Researcher: Which surface does this nanobody cover?

Modeller: A patch of helices and a short strand on a Fulvivirga protein containing a co-chaperone DjlA N-terminal domain. Every structure and every verdict on binding here is computed, not measured.

Researcher: Numbering runs sequentially along each chain, without an antibody scheme.

The target is: MKDNPHLNILVQLAKIDGETDSAELELIRQIGASSNVSPEDIDEIIATTAAEDSIPSLEHLSAGEKVELMSNLVLVMKIDGRIHKEEMKFCMKVLKKLGYDEDALFDLVSTTFIDPQQEISKEDIKERAKKYLKK

The starting binder is: QWQLVESGGGLVQAGGSLRLSCTASGFADWMHYQGWYRQTAGNEREWVALIPYSATLWYADSVKGRFTISRDNAKNTVYLQMNSLKPEDTAVYYCTALSDITAKWMHPYWGQGTPVTVSS

What does K104Y do in CDR3?

Modeller: The candidate ranks about the same. With either lysine or tyrosine, the binder has no reliable placement on the target, so the start remains the working design.

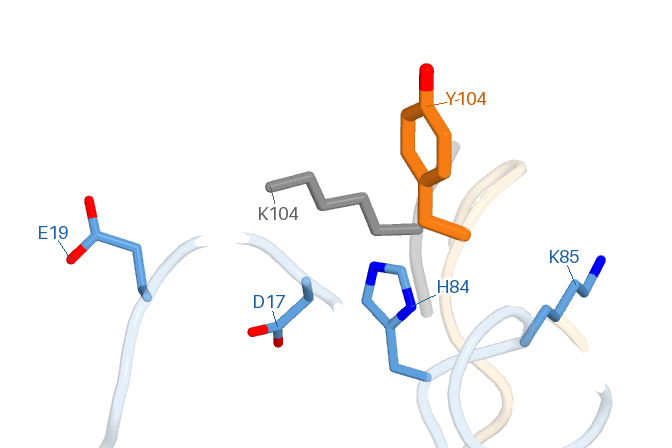
K104Y, with the old side chain gray, the new one orange, and target Asp17, Glu19, His84 and Lys85 blue. Dashes in these pictures mark polar contacts in a single prediction; only those that persist from model to model count as bonds in the text.

Researcher: And T56R+P108L, in CDR2 and CDR3?

Modeller: The predicted effect is neutral. The binder's position stays uncertain, leaving no contacts to interpret, and neither mutation is kept.

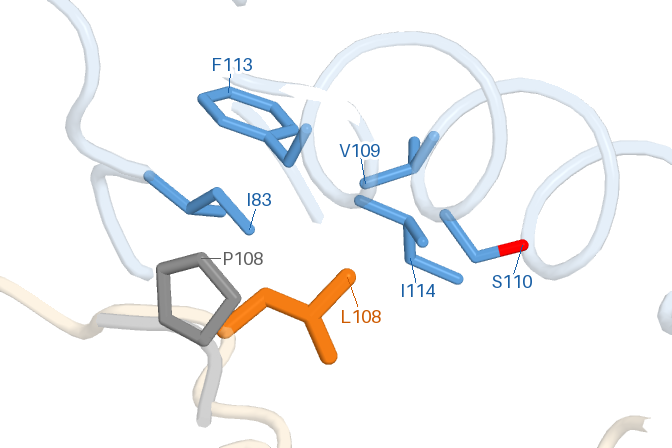
P108L with target Ser110, Phe113 and Ile114.

Researcher: What about T102S+W105Y+P108V, all in CDR3?

Modeller: It ranks far better and becomes the working design. The binder now has a defined position: its Ser102 makes a backbone hydrogen bond to target Lys85, Tyr105 lies against target Arg82 and His84 on the strand, and Val108 rests on the target's helical Ser110 and Phe113. Replacing proline may free the loop to fit, but no single mutation can take the credit.

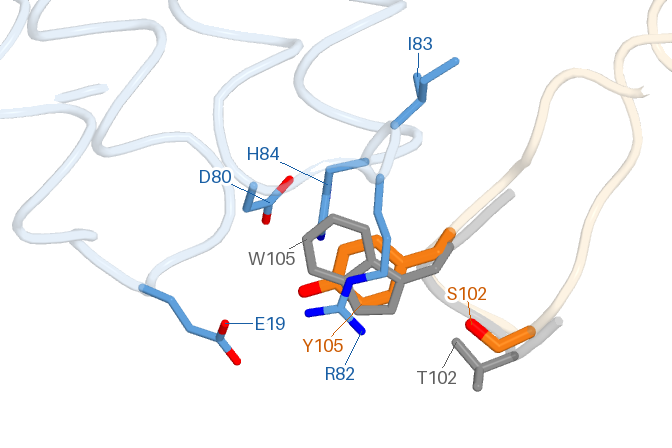
W105Y and T102S with target Arg82, Ile83 and His84.

Researcher: How does M106Y fare in the same loop?

Modeller: It ranks worse, so methionine stays. Both residues form a backbone-to-backbone hydrogen bond with target Ile83 and nestle among Ile83, Lys85 and Met88. Tyrosine also reaches target Phe106, but the binder shifts, and its framework Tyr37 loses contact with target Asp107 and Thr111. A rigid ring probably fits here less easily than a flexible chain.

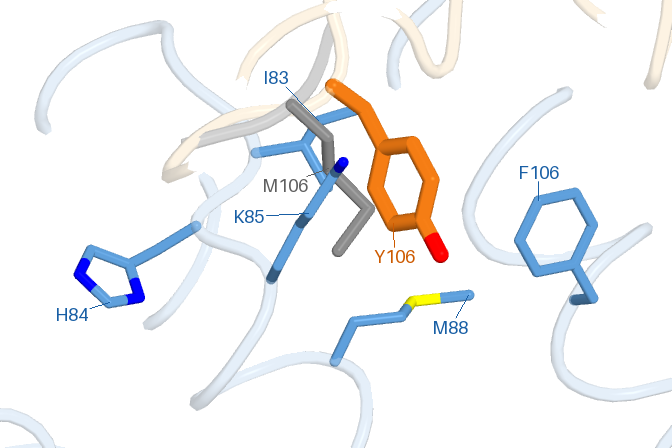
M106Y with target Ile83, Lys85, Met88 and Phe106.

Researcher: What happens with H32D+L98Y+A103E, spanning CDR1 and CDR3?

Modeller: The predicted effect is strongly negative, and the candidate is dropped. Beforehand, binder His32 has no consistent partner, Leu98 grazes target Ile83 and Met88, and Ala103 makes a backbone hydrogen bond to target Lys85. Afterwards there is no reliable placement. Added bulk or negative charge could be responsible.

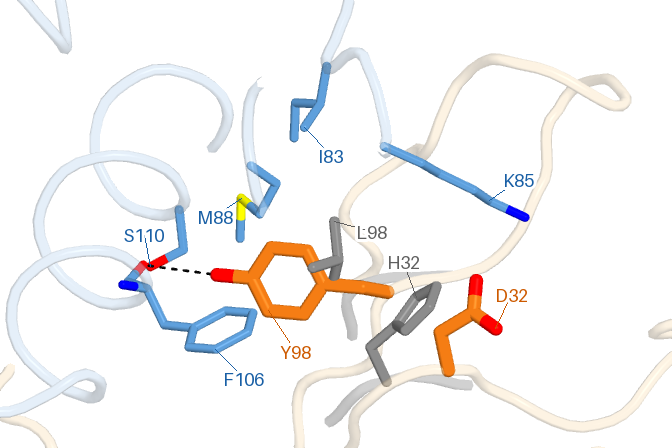
L98Y and H32D with target Ile83, Met88 and Phe106.

Researcher: And W58K in CDR2?

Modeller: This ranks better and is carried forward. Tryptophan lies against target Asp103, whereas lysine only brushes it. Elsewhere, binder Glu46 gains a salt bridge to target Lys131, Trp47 meets target Asp107, and Ser54 hydrogen-bonds to target Glu102. A positive charge plausibly suits this acidic stretch of helix.

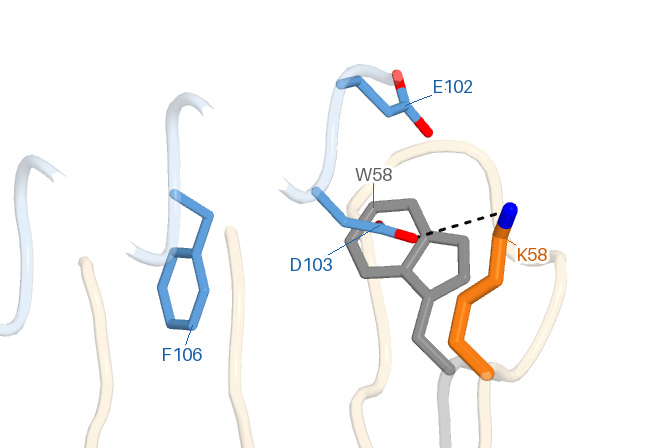
W58K with target Glu102, Asp103 and Phe106.

Researcher: What does P52Y+M106Y do across CDR2 and CDR3?

Modeller: It ranks far worse, and neither is kept. Binder Pro52 skims target Glu102, while Tyr52 leans on target Asp103, and Tyr106 retains methionine's contacts. However, the binder's framework loses links to target Arg128, Lys131 and Asp107, suggesting that the larger rings disturb its seating.

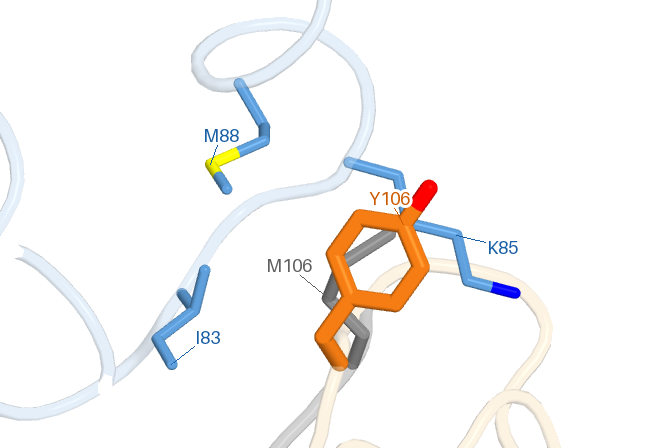
M106Y with target Ile83, Lys85 and Met88.

Researcher: What about reversing a CDR3 charge with K104D?

Modeller: The ranking hardly moves, so lysine stays. Aspartate keeps both the contact with target His84 and the backbone-to-backbone hydrogen bond with target Lys85, a bond that needs no particular side-chain charge.

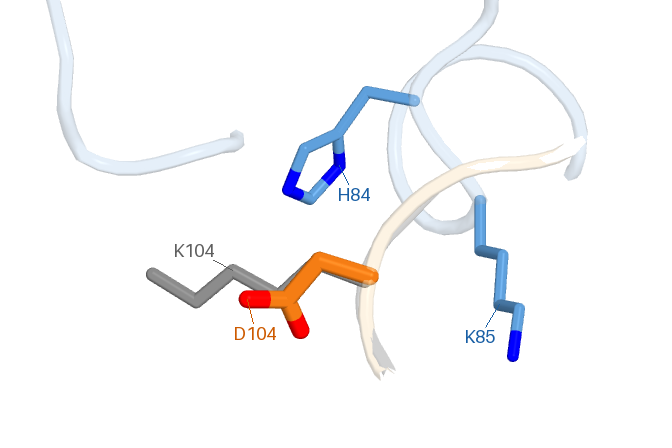
K104D with target His84 and Lys85.

Researcher: And Y33L in CDR1?

Modeller: The predicted effect is negative, and tyrosine is retained. Both side chains touch target Phe106, so the contacts do not explain the difference.

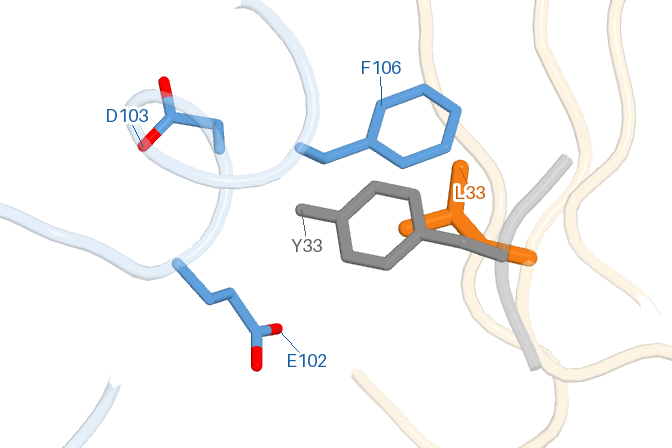
Y33L with target Glu102, Asp103 and Phe106.

Researcher: How does K104R compare?

Modeller: It ranks level with the working design and is not adopted. Arginine keeps the backbone bond to target Lys85 and trades the His84 contact for salt bridges with target Asp17 and Glu19. Those pairings may only just repay the cost of displacing water.

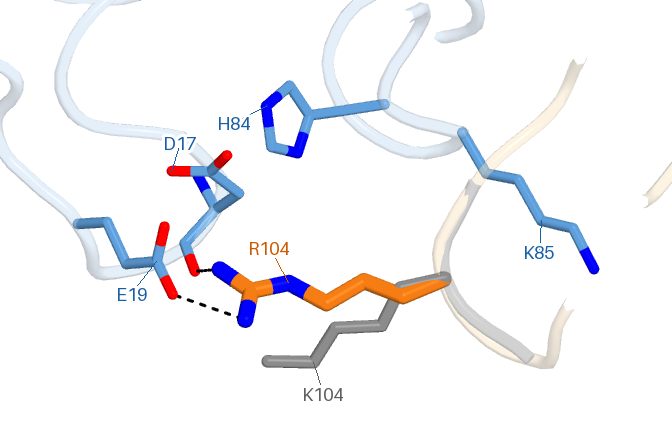
K104R with target Asp17, Glu19, His84 and Lys85.

Researcher: What about W30S+P52Y+K104R, one mutation in each CDR?

Modeller: There is no appreciable change in rank, so the working design stands. Binder position 30 has no stable partner either way. Tyr52 hydrogen-bonds to target Asp103 and meets target Phe106, while Arg104 pairs with target Glu19. Binder Tyr33 and Tyr37 gain contacts as Trp47 and Ser54 lose theirs, so the changes may cancel.

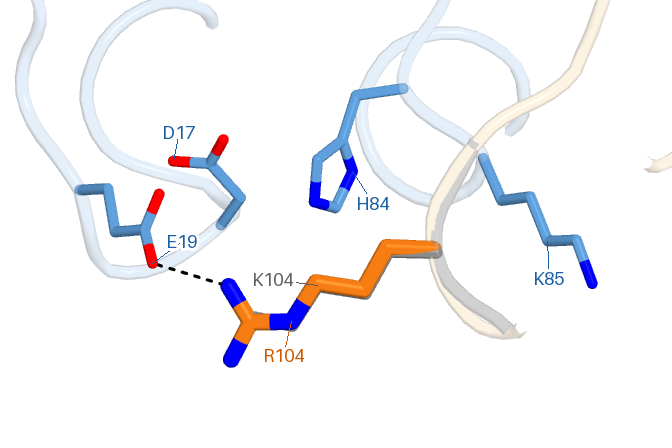
K104R with target Asp17, Glu19, His84 and Lys85.

Researcher: And Y33T+V108L?

Modeller: That pair ranks worse and is set aside. Binder Thr33 still touches target Phe106, and Leu108 still covers target Ser110 and Phe113. The framework gains some packing, but its Glu46 loses the salt bridge to target Lys131. The two mutations' effects cannot be separated.

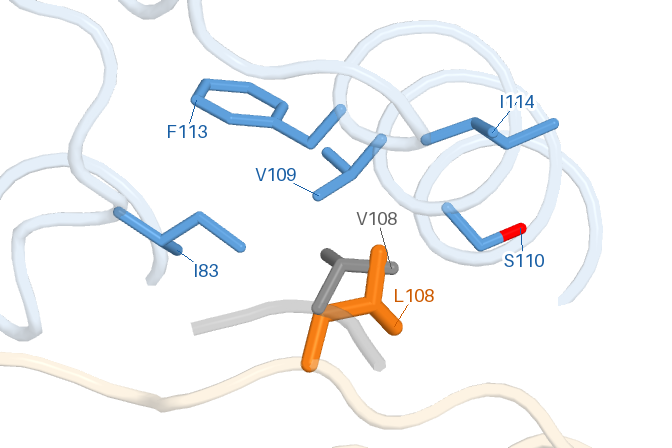
V108L with target Ser110, Phe113 and Ile114.

Researcher: What does L50K do in CDR2?

Modeller: Its predicted effect is negative, so leucine remains. Lysine forms a salt bridge with target Asp107 but gives up leucine's packing against target Asp103 and Phe106. Framework links to target Arg128, Lys131 and Asp107 also disappear. Covering the phenylalanine seems more valuable here than matching a nearby charge.

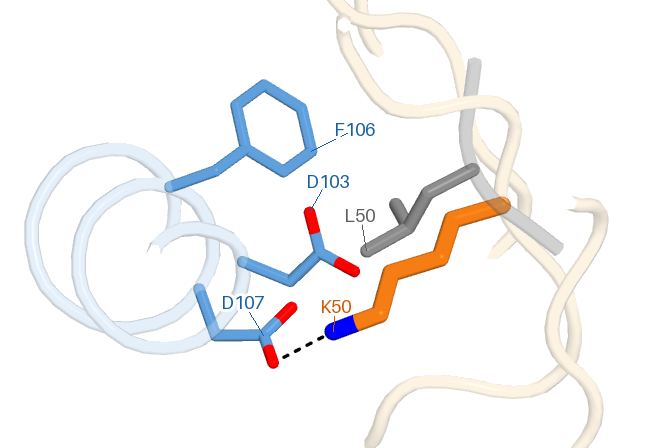
L50K with target Asp103, Phe106 and Asp107.

Researcher: How about D100G+K104E+Y105D in CDR3?

Modeller: The candidate ranks worse and is not kept. Glycine removes binder Asp100's salt bridge to target Lys85, although Glu104 preserves the backbone bond to that residue. Asp105 replaces aromatic packing with a salt bridge to target Arg82 and a hydrogen bond to target His84. These new polar contacts apparently fail to offset the combined losses.

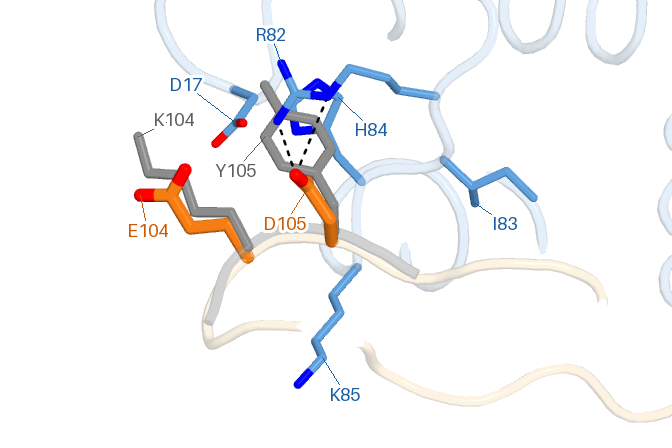
Y105D and K104E with target Arg82, His84 and Lys85.

Researcher: And K104Y+V108Q?

Modeller: It ranks worse, leaving the working design unchanged. Binder Tyr104 keeps lysine's contacts, while Gln108 hydrogen-bonds to target Ser110 but loses valine's contact with target Phe113. Packing against target Phe106 and Asp107 also thins. A polar amide may suit position 108 poorly, though it is not tested alone.

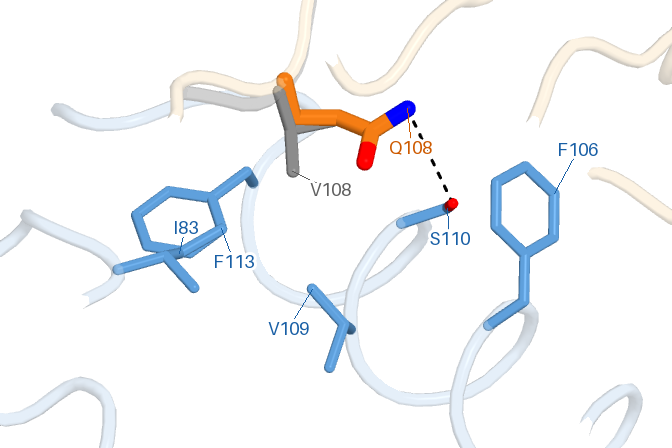
V108Q with target Phe106, Ser110 and Phe113.

Researcher: What happens with K104Q+H107S, both in CDR3?

Modeller: The predicted effect is positive, and both join the working design. Gln104 lets go of target His84 but holds the backbone bond to Lys85. Ser107 lightly touches target Gly81 and Phe113, where histidine has no lasting contact. Binder Ile101 now reaches target Arg82, and Trp110 reaches target Phe113, although Asp100's packing and Ser102's bond with target Lys85 are lost. The smaller serine may let the loop settle, but the credit belongs to the pair.

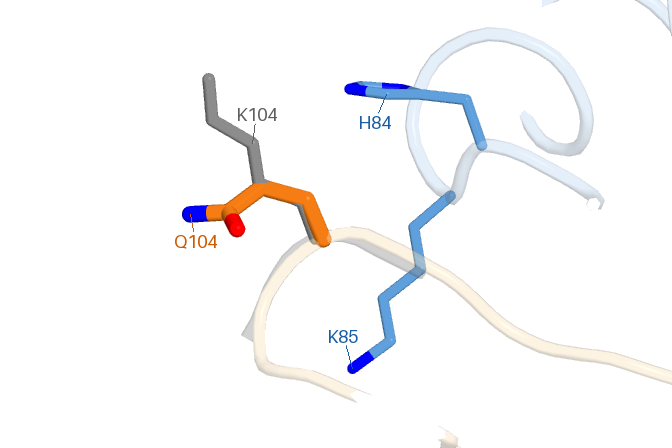
K104Q with target His84 and Lys85.

Researcher: And P52Y by itself?

Modeller: It ranks worse, so proline stays. Tyrosine replaces a faint touch on target Glu102 with a hydrogen bond to Asp103 and packing against Phe106, and binder Tyr33 gains hydrogen bonds too. Yet binder Tyr37, Glu46 and Trp47 lose links to target Ser110, Arg128 and Asp107, respectively. That Trp47 contact vanishes in every candidate containing P52Y, suggesting that the local gains carry a cost elsewhere.

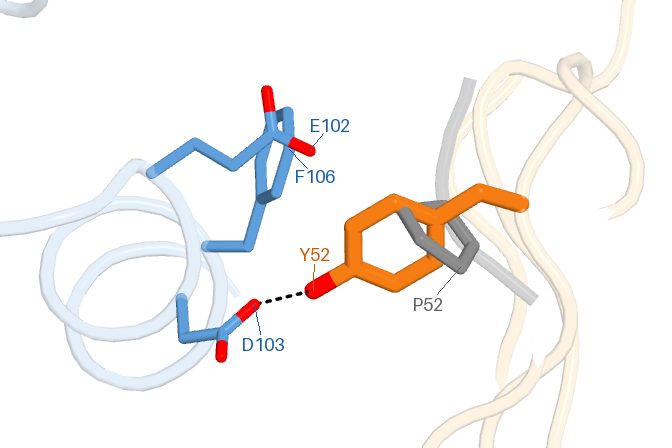
P52Y with target Glu102, Asp103 and Phe106.

Researcher: Which design is best overall?

Modeller: The one carrying W58K+T102S+K104Q+W105Y+H107S+P108V. It ranks far better than the start and has a confidently predicted interface.

Its sequence is: QWQLVESGGGLVQAGGSLRLSCTASGFADWMHYQGWYRQTAGNEREWVALIPYSATLKYADSVKGRFTISRDNAKNTVYLQMNSLKPEDTAVYYCTALSDISAQYMSVYWGQGTPVTVSS

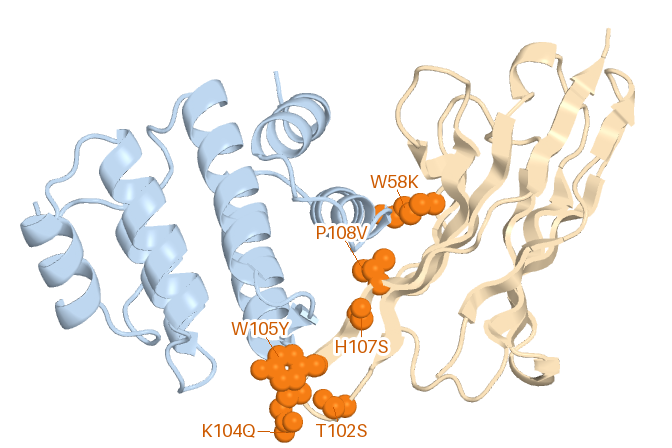
The final complex, with the target pale blue, the binder pale orange, and side chains that differ from the start as orange spheres.

Researcher: So what does this target want from a binder?

Modeller: Around the target's strand, the predictions favor a CDR3 that pairs its backbone with Ile83 and Lys85. On the binder, that goes with flexible Met106, aromatic Tyr105 against target Arg82 and His84, and acidic Asp100 facing target Lys85. Position 104 tolerates varied side chains, probably because its backbone does the work.

Along the helices, they favor nonpolar and aromatic cover: binder Tyr33, Leu50 and Leu98 over target Phe106, and binder Val108 and Trp110 over target Phe113, with small Ser107 nearby. Complementary charges flank this patch. In the final design, binder Lys58 pairs with target Asp103, framework Glu44 with target Arg128, and Glu46 with both Arg128 and Lys131.

They disfavor tyrosine at binder positions 52 and 106, leucine at 33, lysine at 50, and possibly a polar residue at 108. Candidates that add a salt bridge or hydrogen bond while giving up packing and framework contacts tend to rank worse.